# A nanobody against an HPr domain, mutation by mutation

Our target is an HPr domain-containing protein from Desulfosarcina. The site we are looking at is mostly helical, with a little strand alongside, and it mixes charged side chains with nonpolar ones.

Here is the target: MEIVQGEHHCPLPNPQPSGIKNDMKPAQTITLRIVNTLGLHARSAAQLAKVAGRAKGGVWIQKNGDRADATSLLDILTLACPQGTEITVSIDDEADLETLERMAELIRSGFGE

And here is our starting binder, a 122-residue nanobody: QVQLQESGGGLVQPGGSLRLSCAASGFNISDYTMSWVRQAPGEGREWVSRIGAILGSTYYADSVKGRFTIARDNVKNTLYLLMDSLKSDDTAVYYCARVNMAGYSLKDIDYWGQGTQVTVSS

Predicted starting complex, target first:
């Protein structure tokens, strides 16, 4: 029997990035792979930014060493995430855990594409 | 075809407990945010609780926090709402609902169950 009791998945905190600004650690992260054929293009990036824009605190997308504000369509597009790209999504405020959940669901589903 | 069938409603006294069940068919509940929504007599529909597909994150309306628990059994493909310390204000029809992947509003629910009546009377 597999029962989910509604606790959030809480991976170990990421270590601070080396060699650059020592900002606060994110409250939660999840790493996902882009599965839809067109990747994070105008439509899928807009869907993601819309969900991220509901957050109370900061929401970020990271690809390798490059980090983008997930609420900014332009920043997401500049990150350039085609199909197969591994991205890490993070929230600064744990009150935004459901926002992180929604973004993860969008990405895993391939944005309905 | 997608179907959601609620059960477990009934008449209880204040302070009592109930367990609502929602049997899902035509899809795997592990793939979707699932939710409970209630409608009290003469009122609009109100989110009660949601449980996320990937992180298992939960949402509870302030009026039910600490008293209600949402859970799911992925093997039986069944969603539950465990309701404790029931009050007369909890009297409503309770609906099981599947949430569209990006949704936060009642307009984002793509499938509803038939509803099960919960009546809390003194």
């Amino acid at each position: 029997m597999e029962i989910v009791q509604g606790e959030h998945h809480c991976p170990l905190p990421n270590p601070q990035p080396s060699g650059i600004k020592n900002d606060m650690k994110p409250a939660q992260t999840i790493t996902l792979r882009i599965v839809n054929t067109l990747g994070l293009h105008a439509r899928s990036a807009a869907q993601l930014a819309k969900v991220a824009g509901r957050a109370k605190g900061g929401v970020w997308i990271q690809k390798n060493g490059d980090r983008a504000d997930a609420t900014s369509l332009l920043d997401i597009l500049t990150l350039a995430c085609p199909q197969g790209t591994e991205i890490t999504v993070s929230i600064d405020d744990e009150a935004d855990l459901e926002t992180l959940e929604r973004m993860a669901e969008l990405i895993r589903s391939g944005f309905g594409e | 075809q997608v179907q959601l069938q609620e059960s477990g409603g009934g008449l209880v006294q204040p302070g009592g407990s109930l367990r609502l069940s929602c049997a899902a068919s035509g899809f795997n509940i592990s793939d979707y945010t699932m939710s409970w929504v209630r409608q009290a007599p003469g009122e609009g529909r109100e989110w009660v609780s949601r449980i996320g597909a990937i992180l298992g994150s939960t949402y509870y309306a302030d009026s039910v926090k600490g008293r209600f628990t949402i859970a799911r059994d992925n093997v039986k493909n069944t969603l539950y709402l465990l309701m404790d310390s029931l009050k007369s204000d909890d009297t409503a029809v309770y609906y099981c609902a599947r949430v569209n992947m990006a949704g936060y509003s009642l307009k984002d629910i793509d499938y509803w169950g038939q509803g099960t009546q919960v009546t809390v009377s003194s």

Numbering runs sequentially along each chain, without any antibody scheme, and every mutation is in the binder. All structures and outcomes are computed, so experiments might tell a different story.

## CDR3 and the target's helices

We begin with A102L. The alanine, in CDR3, rests against target L106. In our computations, this mutation is predicted to strengthen binding, and the mutant becomes the best design so far. Leucine keeps that contact and also reaches target Q47, while the backbones of binder N100 and M101 gain hydrogen bonds to target R102. The larger nonpolar side chain probably fills space that alanine leaves empty.

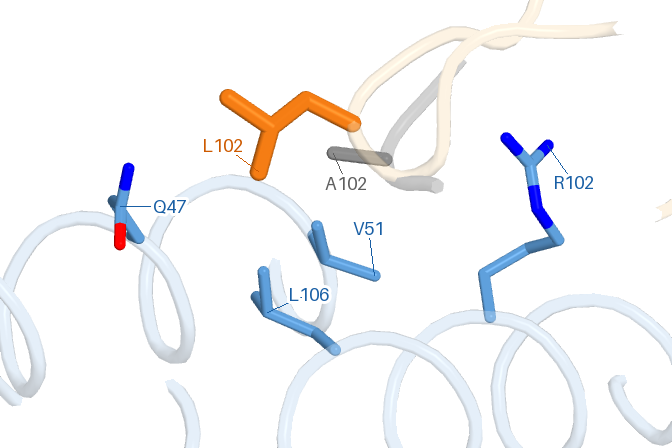
A102L, with the old side chain in gray, the new one in orange, and target Q47, V51, R102 and L106 in blue. In every panel, a dashed line is a polar contact in that particular model; some don't hold up in repeat predictions, and the text doesn't count them.

## CDR1, CDR2 and the target's glutamates

Now take G52Y in CDR2, where the glycine only grazes target E101 and E105. Versus the best design so far, this mutant is expected to bind worse. Tyrosine lies against target E98, E101 and R102 and hydrogen-bonds to E98, but the pose shifts, and binder A53 loses contacts with target E101 and E105. The ring seems to win its contacts at its neighbor's expense.

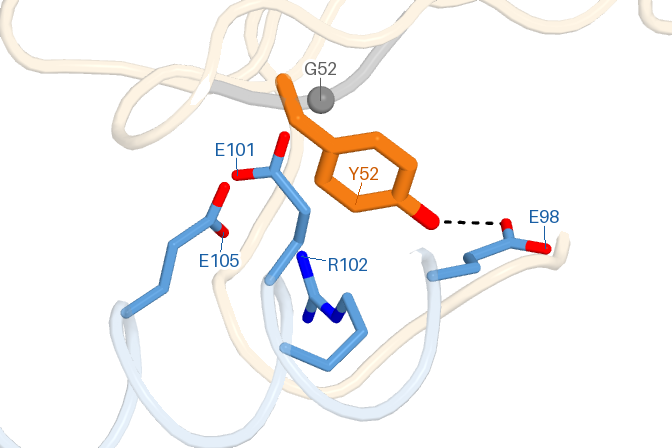
G52Y beside target E98, E101, R102 and E105.

In CDR1, T33V replaces a threonine that hydrogen-bonds to target E105. Relative to the best design so far, the prediction is far weaker binding. The mutant has no reliable placement on the target. Valine is about the size of threonine but lacks its hydroxyl, which suggests that the hydrogen bond matters.

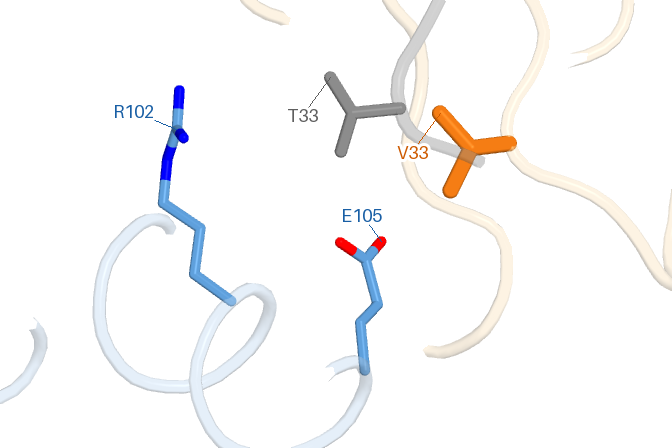
T33V with target R102 and E105.

R50V changes a CDR2 arginine that forms a salt bridge with target E98. Note what happens here: predicted binding goes down sharply. We get no trustworthy structure to inspect, but a short, uncharged valine could not supply that bridge, and this is a plausible cause.

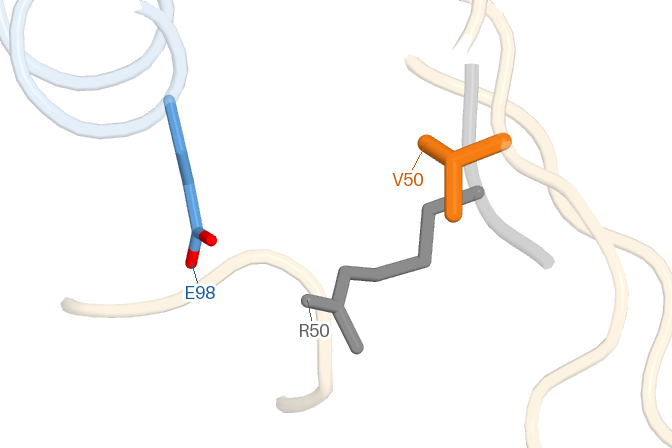
R50V with target E98.

With T33N, we return to the threonine that bonds to target E105. Our computations predict that this greatly weakens binding, and they leave the pose uncertain. Asparagine can form hydrogen bonds, so polarity alone is apparently insufficient. Taken with valine, it suggests that the position needs both threonine's compact shape and its hydroxyl.

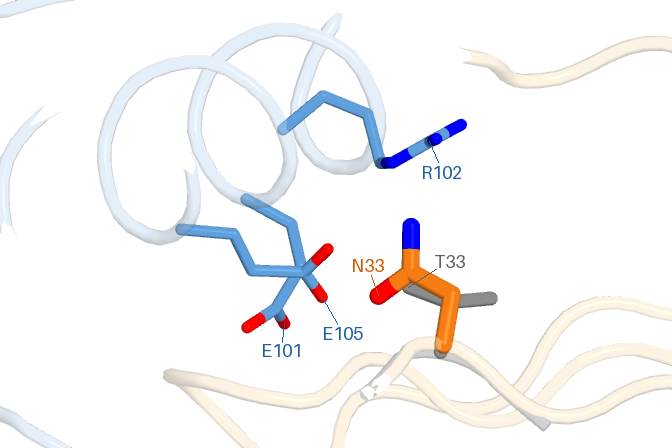
T33N laid onto the earlier design's pose, with target E101, R102 and E105.

G52F puts phenylalanine in place of the glycine that brushes target E101 and E105. Versus the best design so far, modelled binding is far worse. No convincing pose emerges. As with tyrosine, I suspect that a ring is too bulky for the way CDR2 sits.

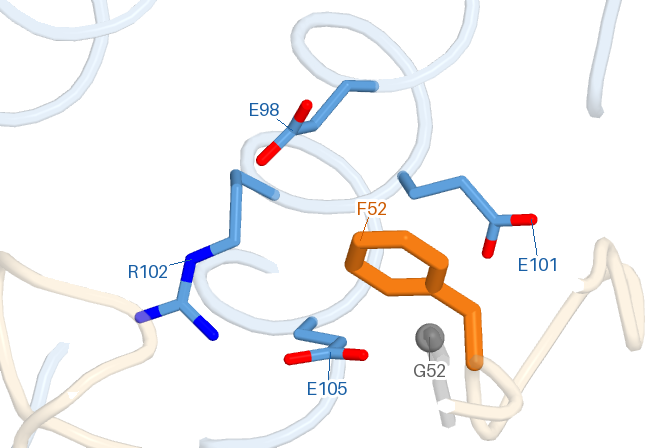
G52F with target E98, E101, R102 and E105.

## CDR3 around target R102

G103W changes a CDR3 glycine whose backbone hydrogen-bonds to target R102. Relative to the best design so far, this mutant is expected to bind much more weakly. It cannot be placed with confidence. Tryptophan may crowd the helices, or it may disfavor a backbone shape that glycine adopts easily.

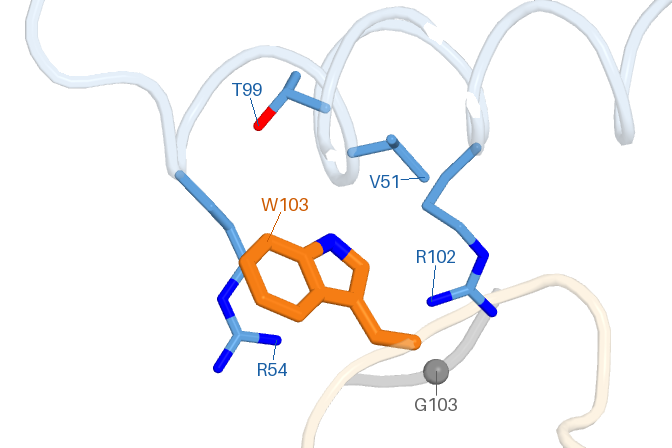
G103W laid onto the earlier design's pose, with target V51, R54, T99 and R102.

Next door is Y104Q. The tyrosine leans on target V51, R54 and R102 and hydrogen-bonds to the backbone of V51. For this mutation, predicted binding goes down. Glutamine touches target K50 and makes a backbone hydrogen bond with target R54, but the pose moves, and binder L102 loses its hold on target Q47 and L106. The ring's broad surface probably helps seat the loop.

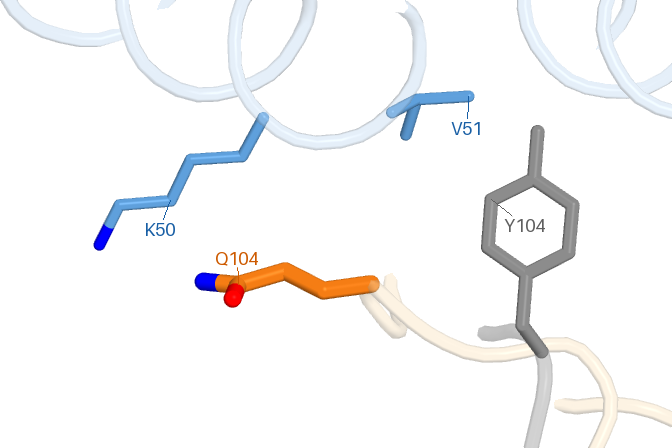
Y104Q with target K50 and V51, the old binder laid onto the new pose.

Y104F changes that same tyrosine, with its packing and its bond to the target V51 backbone. In our computations, it is predicted to strengthen binding, so we carry it forward with A102L. Phenylalanine keeps the packing against target V51, R54 and R102 and adds E98 and T99. The ring appears to be the useful part, and without the hydroxyl it may settle more snugly.

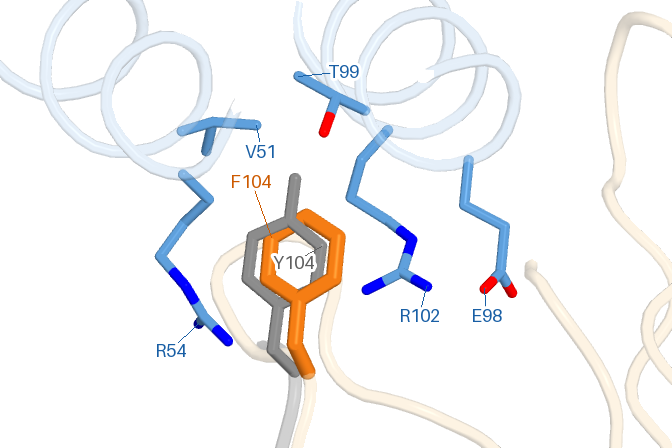
Y104F among target V51, R54, E98, T99 and R102.

## CDR2 and neighboring CDR1

G52F comes up again on this new background, where the glycine still just skims target E101 and E105. Versus the best design so far, it is predicted to bind far worse. This time we can see the ring against target E98, E101 and R102, while binder I54 and G56 lose their backbone hydrogen bonds to target E101. That supports the idea that bulk here pries the loop away.

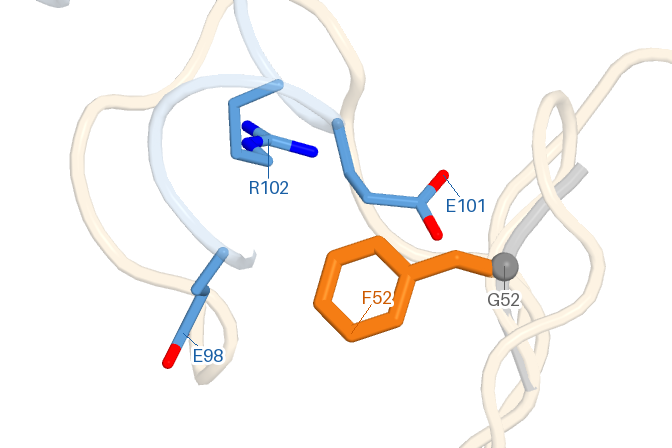
G52F with target E98, E101 and R102, the old binder laid onto the new pose.

What about G52Y, at the same lightly touching glycine? Relative to the best design so far, it is expected to bind worse. Tyrosine again hydrogen-bonds to target E98, the pose again shifts, and binder A53 loses a backbone bond to target E105. The hydroxyl's bond may explain why tyrosine costs less than phenylalanine on both backgrounds.

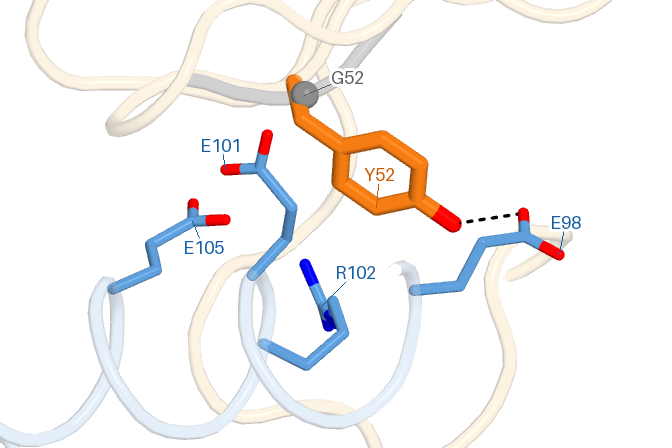
G52Y with target E98, E101, R102 and E105.

I29F changes a CDR1 isoleucine that has no lasting contact with the target. Here, predicted binding stays about where it is, and we keep isoleucine. Phenylalanine makes no lasting contact either, which may explain the indifference. Binder D31 and L55 pick up contacts with target S109 and I30, respectively, without evident benefit.

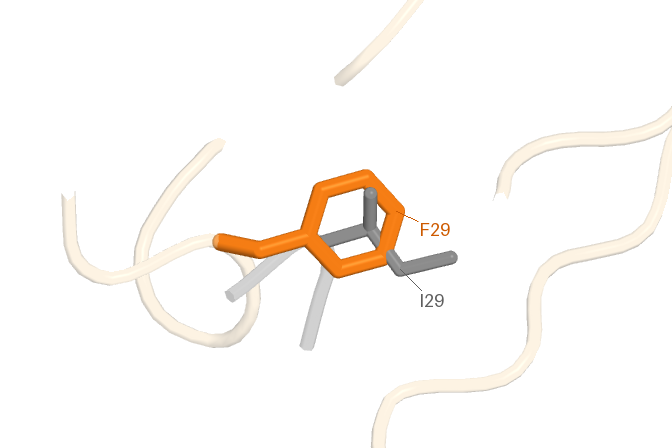
I29F, with no target residue close enough to be drawn.

## The CDR3 backbone

G103E puts a negative charge at the glycine whose backbone bonds to target R102. Our computations predict much weaker binding. That bond disappears, glutamate finds no steady partner, and binder M101 and L102 lose contacts with target L106 and Q47, respectively. As with tryptophan, a side chain here may disturb the loop's fit.

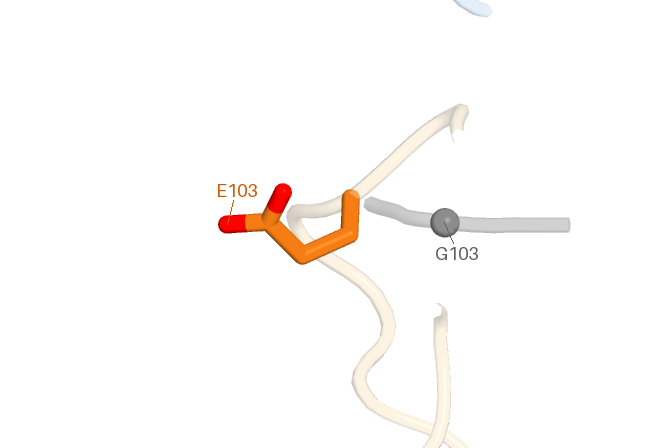
G103E, the old binder laid onto the new pose, with no target residue close enough to be drawn.

V99P replaces a CDR3 valine that only just reaches target R102. Versus the best design so far, this mutant is predicted to bind better, and we keep it. Proline touches that arginine just as lightly. Elsewhere, binder I54, L55 and Y59 gain packing against target E101, I30 and E98, respectively, while binder S30 and D31 lose bonds to target R108. Proline's own contacts don't explain the gain; perhaps it stiffens CDR3 in a suitable shape.

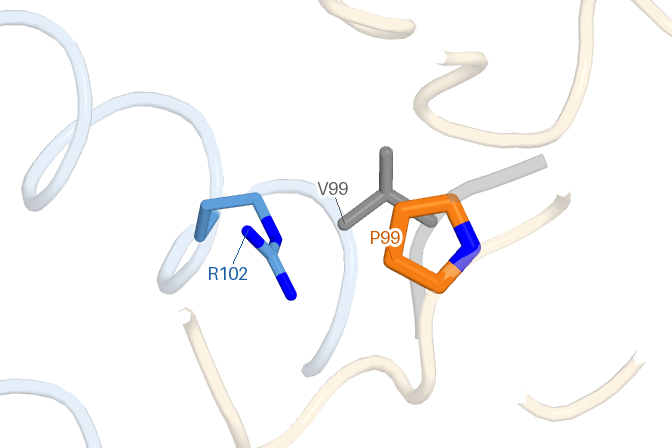
V99P with target R102.

With proline in place, we revisit G103E, the glycine's backbone still bonded to target R102. Relative to the best design so far, it is expected to bind worse. This time the backbone bond survives, and glutamate forms a salt bridge with target K50. That may soften the penalty, but it apparently cannot make up for losing glycine's small size or flexibility.

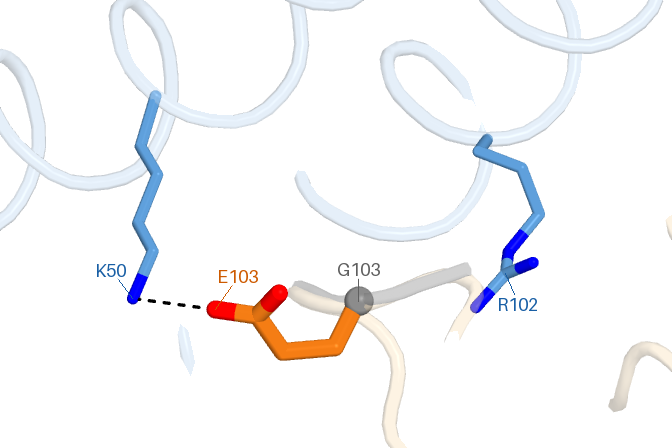
G103E with target K50 and R102.

## The tip of CDR2

L55D changes a leucine that nestles against target I30 and E101, with its backbone hydrogen-bonded to E101. Note the result: predicted binding drops steeply. There is no dependable pose, but aspartate would remove nonpolar packing and bring a negative charge near the target's glutamate, and either could hurt.

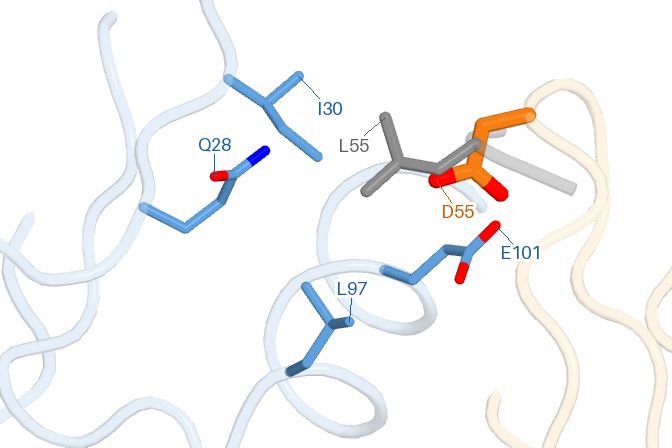
L55D laid onto the earlier design's pose, with target Q28, I30, L97 and E101.

## The whole interface

The best design overall carries V99P, A102L and Y104F. It is predicted to bind far better than the start, and its interface is modelled with confidence.

Here is its sequence: QVQLQESGGGLVQPGGSLRLSCAASGFNISDYTMSWVRQAPGEGREWVSRIGAILGSTYYADSVKGRFTIARDNVKNTLYLLMDSLKSDDTAVYYCARPNMLGFSLKDIDYWGQGTQVTVSS

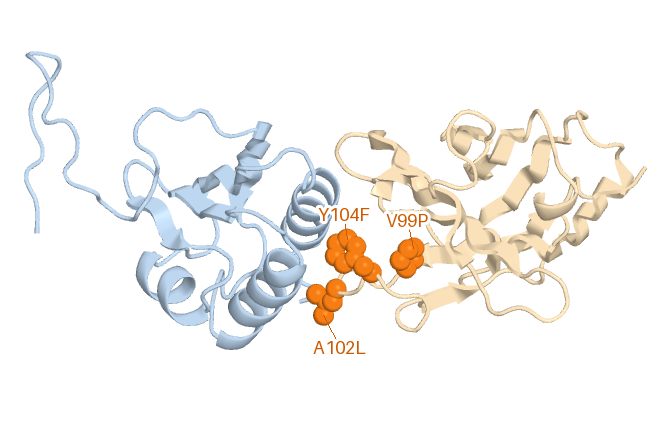
The final complex, with the target in pale blue, the binder in pale orange, and the side chains that differ from the start as orange spheres.

So what does this target want? Along its glutamates, the predictions favor precise polar partners: binder T33 for target E105, binder R50 for target E98, and the CDR2 backbone, with S57 and Y59, for target E101.

Around those, they favor nonpolar packing: binder I54 and L55 against target I30, binder M101 and L102 against target L106, and a plain aromatic ring at binder 104 against target R54, E98 and R102. For binder I54, S57, Y59 and M101, we have only modelled contacts to go on.

Within the binder's loops, the predictions favor proline at 99 and glycine at 52 and 103. They argue against aromatic rings at 52, tryptophan or glutamate at 103, valine or asparagine at 33, valine at 50, aspartate at 55 and glutamine at 104. Several of those make new contacts of their own, so always ask what a new side chain costs its neighbors.